Designing a minibinder against glucosamine 6-phosphate N-acetyltransferase

The target was glucosamine 6-phosphate N-acetyltransferase from Harpellales, an enzyme of the pathway that makes UDP-N-acetylglucosamine. The binding site was a surface of helices and loops, where leucine, isoleucine and proline side chains lay alongside asparagines and lysines.

Target sequence: MRSGELLYDEELLRSELLSIVPPGYKIRPLSIHDYKKGLMECLESLTVIGNVTEQMFVERFLKMKSKGSYYVTVVVDEVKDKIVATGTLFNEFKFVRSCGTVGHIEDIAVHKDYQGKKLGAIIINNLKNIAIKIQCYKITLNCNNDNIRFYEKCGFSLKDNQMTLYLNGTQKL

Starting binder, 64 residues: MTITEKFVAIVFKSYAGEPIDEEEVKKVLAEVKENLPEEVNYHLIILMLEDILKEVREAKAAQQ

Helix 1 of the binder lay along the target stretch from E16 to P23. A binder loop carrying V40 and N41 met the target helix around N129, and helix 3 ran from target G155 across to K118. All structures and effects on binding described here were computed rather than measured, however believable they may seem. Each variant was made from the parent sequence, meaning the best design up to that point, and compared with it. Swaps always refer to binder positions.

1. The swaps F12W and Y15F were predicted to diminish binding greatly. In helix 1, F12 had rested on target S19, while Y15 had lain against target I20, P22 and P23 and hydrogen-bonded to the I20 backbone. The variant could not be placed reliably on the target. Losing the tyrosine hydroxyl was a plausible cause, but the bulkier tryptophan may also have interfered.

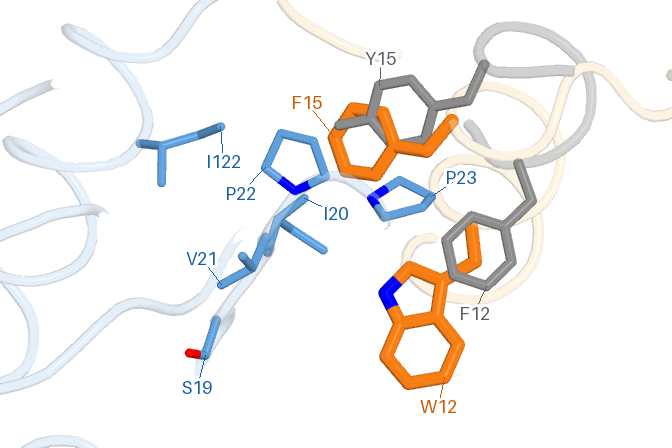
Y15F and F12W near target S19, I20, P22 and P23, with old side chains in gray, new ones in orange and target residues in blue. Here and below, any dashes link polar atoms that lie close in one sampled model; the discussion ignores those that don't recur across predictions.

2. Y15K alone was computed to be unfavorable, and no dependable bound structure emerged. Lysine can donate a hydrogen bond, but its flexible, charged chain was probably a poor substitute for a flat ring against target I20, P22 and P23. The starting design remained the parent sequence.

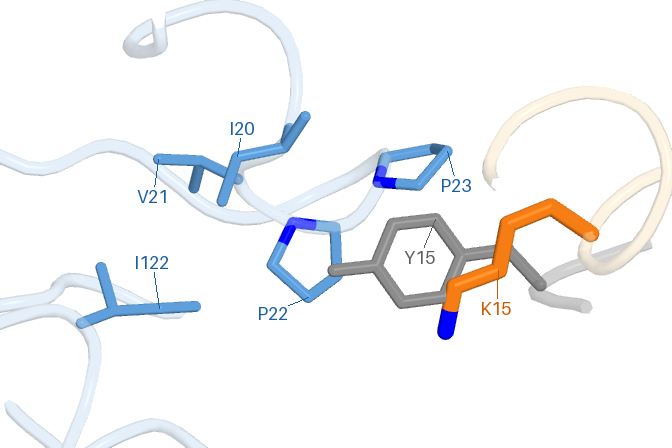
Y15K beside target I20, V21, P22 and P23.

3. V40P, in the loop, was predicted to boost binding. Valine had touched target K128, N129 and I132, whereas proline made a backbone hydrogen bond to K128. Binder F12 also reached target P23, and binder L47 reached target A121. Proline restricts the backbone and may have held the loop in a shape suited to the site. This variant became the parent sequence.

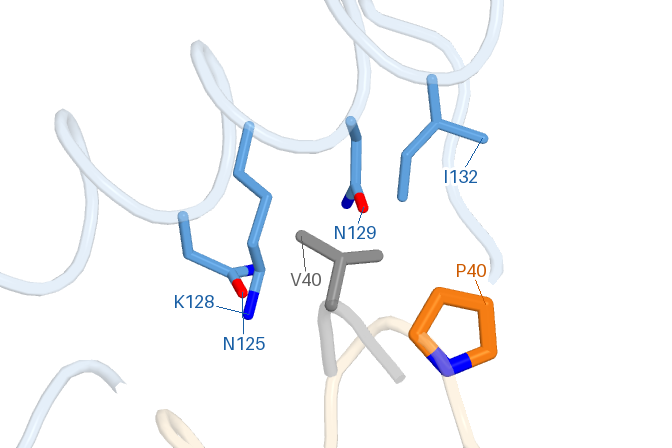
V40P with target N125, K128, N129 and I132.

4. Together, L47V and E55L in helix 3 were computed to be strongly unfavorable. L47 had sat against target A121 and K153, and E55 had formed a salt bridge with target K118. The variant had no credible binding arrangement. Valine is shorter and less suited to helices, and leucine cannot pair with a charge, so either swap could have been responsible.

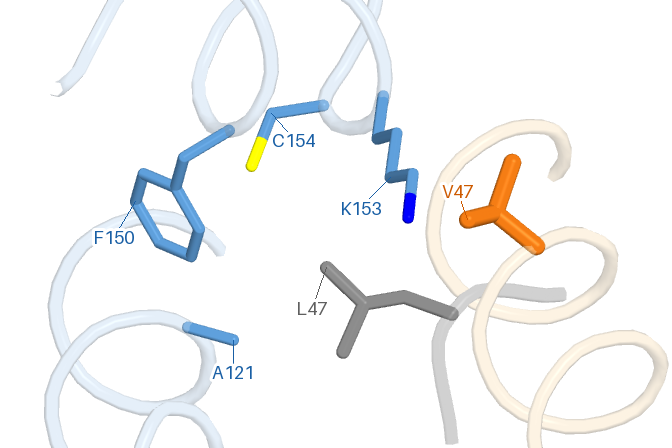
L47V near target A121, F150, K153 and C154.

5. The combination of T4M, N41F and H43D was predicted to diminish binding. M4 made fuller contact with target L17 than threonine had. F41 spread over target S15, L17, N125, N126 and N129 but gave up the hydrogen bonds to N125 and N129. D43 gained a salt bridge with target K128, keeping contact with C154 but not G155. Meanwhile, binder P40 lost its hydrogen bond and binder L47 left target K153. The losses may have outweighed the gains, though no single swap could be blamed.

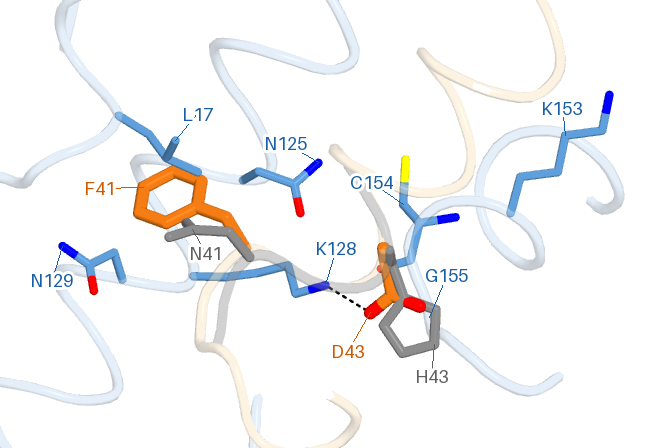
N41F and H43D among target L17, N125, K128, N129 and C154.

6. T4N, L44V and E55H were computed to be highly unfavorable, leaving the binder's position uncertain. T4 had only grazed target L17, but L44 had nestled among target I20, A121, I122 and N125, and E55 had paired with target K118. Shortening the leucine or removing the acid therefore seemed a likelier cause than the swap at position 4.

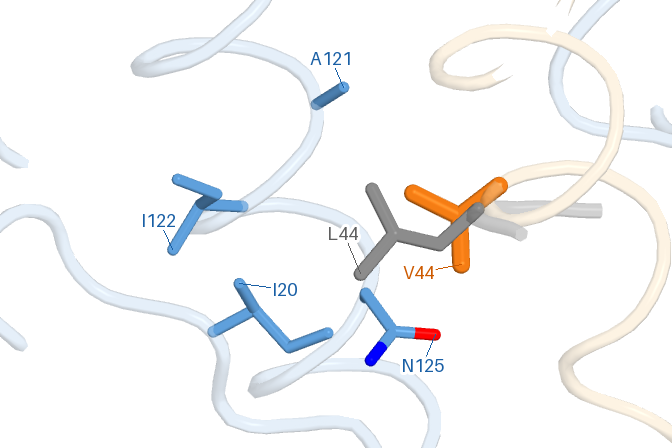
L44V facing target I20, A121, I122 and N125.

7. A variant carrying F12Q, H43D and M48F was predicted to boost binding. Q12 traded the ring's contacts with target S19, I20 and P23 for a hydrogen bond to the S19 backbone. D43 added a salt bridge to target K128 while staying against C154 and G155. F48 pressed on target I20, K118 and I122, where methionine had merely brushed I20 and K118. Binder P40 lost its hydrogen bond but touched target I132, and binder L47 shifted from target K153 to K118. Charge pairing and fuller hydrophobic packing could both have helped, and all three swaps entered the parent sequence.

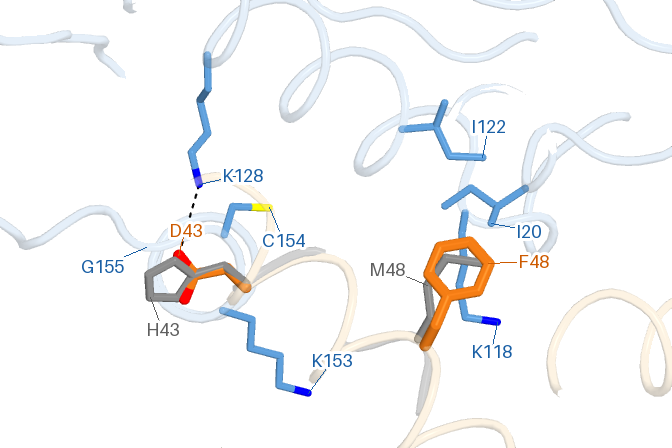
H43D and M48F with target I20, K118, I122, K128 and C154.

8. E39K with L44G was predicted to diminish binding severely, and gave no trustworthy model of the complex. Replacing E39 removed a negative charge near target E16, which might have seemed helpful. Glycine, however, left nothing to fill the space among target I20, A121, I122 and N125, and it tends to loosen helices. That loss probably dominated.

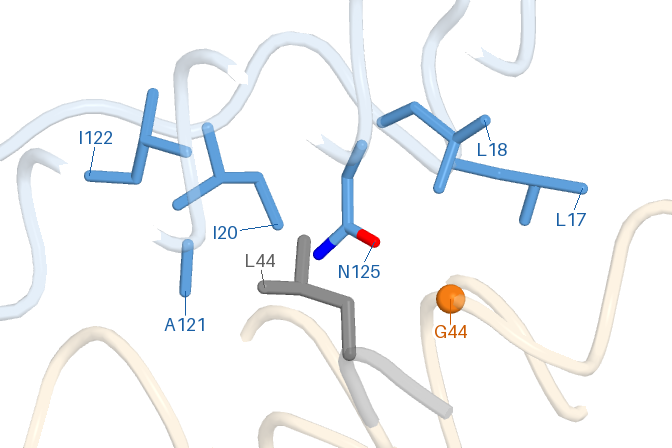
L44G near target L17, I20, A121, I122 and N125.

9. Pairing E39K with D51E was computed to be unfavorable. K39 ended the like-charge approach to target E16 but found no lasting partner. E51 still touched target K118, yet lacked the salt bridge that aspartate had made. Side-chain length may thus have mattered as well as charge, although the two swaps were not separated.

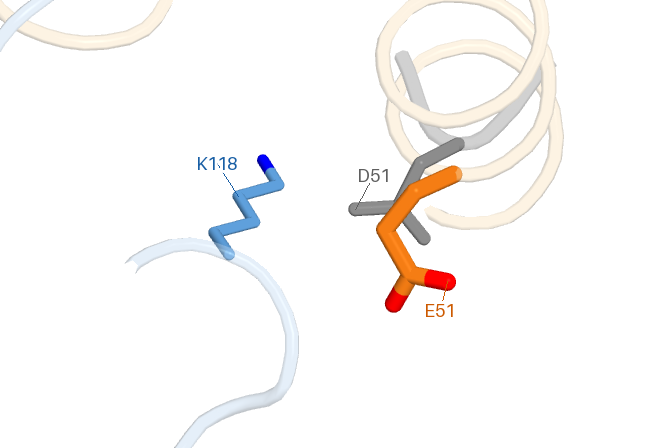
D51E beside target K118.

10. Y15F, N41L and D43N were computed to be very unfavorable, and the binder found no well-defined placement. Each swap removed polar chemistry used in the parent sequence: the hydroxyl directed at the target I20 backbone, the amide bonded to target N125 and N129, and the charge paired with target K128. Roughly preserving shape was apparently not enough.

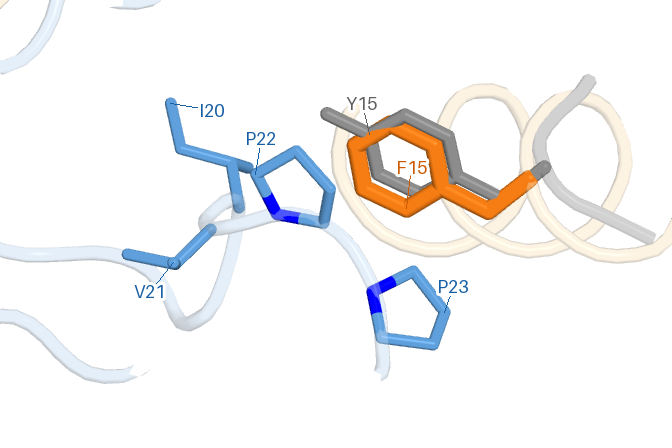
Y15F against target I20, V21, P22 and P23.

11. T4M and N41F were computed to be favorable, and both were carried forward. M4 touched target E16, as threonine had. F41 stayed on target L17 and lay against N125 and N129 in place of hydrogen-bonding to them. Binder P40 regained its bond to target K128, binder D43 gained one to target N125, and binder V8 reached target E16, while binder F7 left target L17. The same swaps had been part of the unfavorable variant 5, which lacked Q12 and F48, so their value seemed to depend on the rest of the interface.

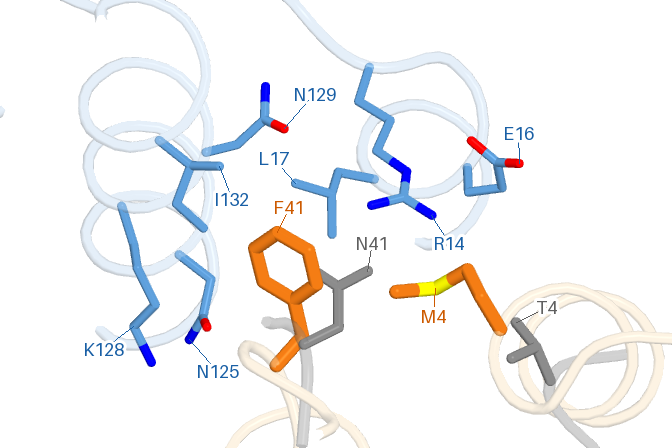
N41F and T4M with target E16, L17, N125 and N129.

12. I10L and P19E were predicted to leave binding essentially unchanged. Neither position, one in helix 1 and the other in a loop, made sustained contact with the target before or after, which fitted the neutral result. The parent sequence was kept.

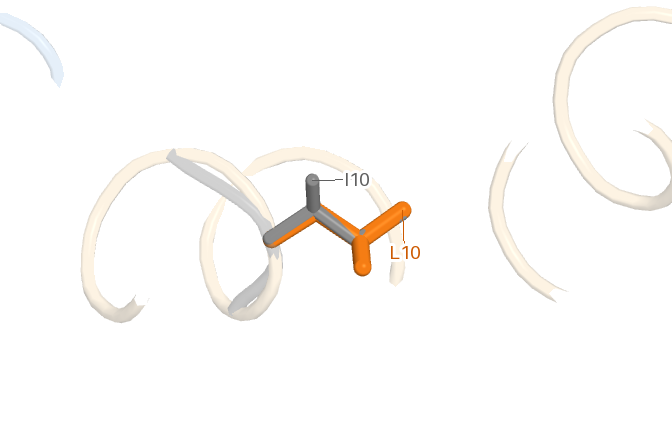
I10L, with no target residue close enough to be drawn.

13. A59K was computed to be about neutral and was not retained. Neither alanine nor lysine engaged the target from this end of helix 3, so the added charge presumably had little to act on.

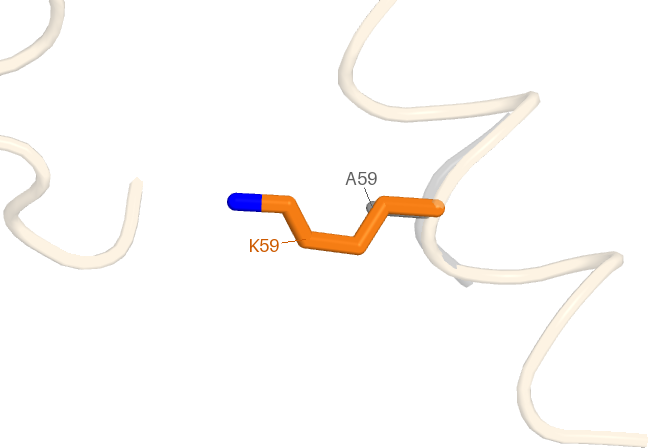
A59K, with no target residue near enough to appear.

14. The swaps Y42R and L47M were predicted to diminish binding. Y42 had skimmed target G155, and arginine made no stable contact. M47 lay on target A121, K153 and C154, whereas leucine had rested on K118. Binder E39 gained a salt bridge with target R14, but binder F41 lost target N125, and the P40 hydrogen bond moved from target K128 to N125. The binder may have seated differently, though these mixed changes did not clearly explain the result.

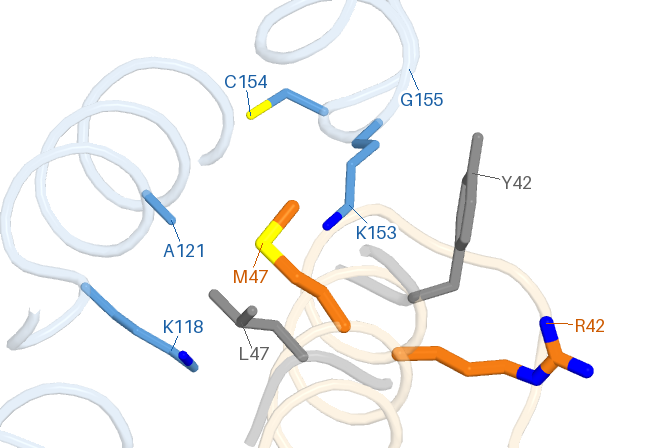
L47M and Y42R near target K118, A121, K153, C154 and G155.

15. On its own, F48L was predicted to diminish binding sharply. Leucine kept the contact with target K118 but no longer reached I20 or I122. Binder M4 and V8 came away from target E16, and binder P40 lost its hydrogen bond. New contacts with target R14 and N126 did not compensate. This isolated swap suggested that position 48 needed enough reach to cover the target isoleucines, and that being hydrophobic was insufficient.

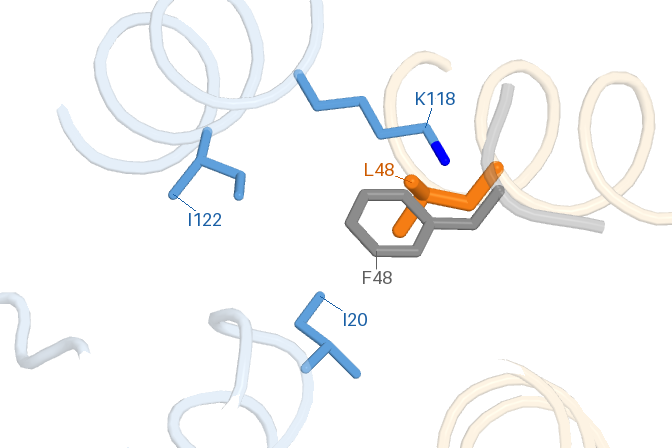
F48L facing target I20, K118 and I122.

16. M4T, Y15R and D43P were computed to be strongly unfavorable. T4 kept target E16 and added L17. R15 hydrogen-bonded to the backbone of target S19 and I20 but lost the ring's contacts with V21 and P22, and binder Q12 lost its own bond to target S19. P43 touched target C154 and G155 but gave up the K128 salt bridge and the N125 hydrogen bond. Loss of the ring, the acid or both probably accounted for the decline.

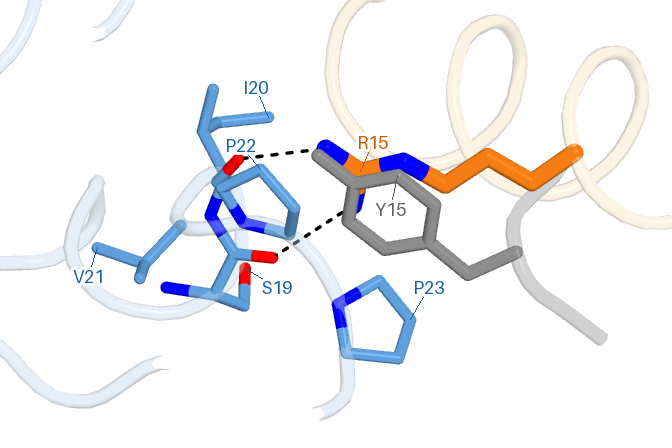
Y15R beside target S19, I20, V21, P22 and P23.

The best design overall was variant 11, which carried T4M, F12Q, V40P, N41F, H43D and M48F. It was predicted to bind far better than the starting design, and its interface was modelled with confidence.

Final sequence: MTIMEKFVAIVQKSYAGEPIDEEEVKKVLAEVKENLPEEPFYDLIILFLEDILKEVREAKAAQQ

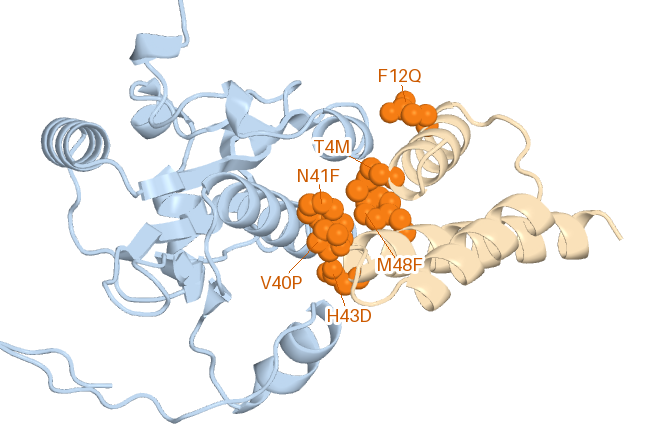
The whole final complex, with the target in pale blue, the binder in pale orange and side chains that differ from the start as orange spheres.

The predictions favored a binder that covered the hydrophobic patch around target I20 and I122. Binder L44 and F48 did this from helix 3, with F7 and V11 meeting target I20 from helix 1. At binder position 15 they favored tyrosine, which offered a ring for the target prolines and a hydroxyl for the neighboring backbone.

Around that center, they favored aspartates at binder positions 43 and 51, paired with target K128 and K118 respectively, along with leucine at 47 and proline at 40. Binder Q12, M4 and F41 were favored only as parts of combined swaps, as was D43, so their separate contributions remained unknown.

The changes to avoid, by these predictions, were smaller side chains at binder positions 44 and 48 and replacement of Y15. Variants that lost a salt bridge to a target lysine also fared poorly, although that evidence, like the evidence for position 44, came only from combined swaps. Swaps away from the interface, at binder positions 10, 19 and 59, offered no predicted gain.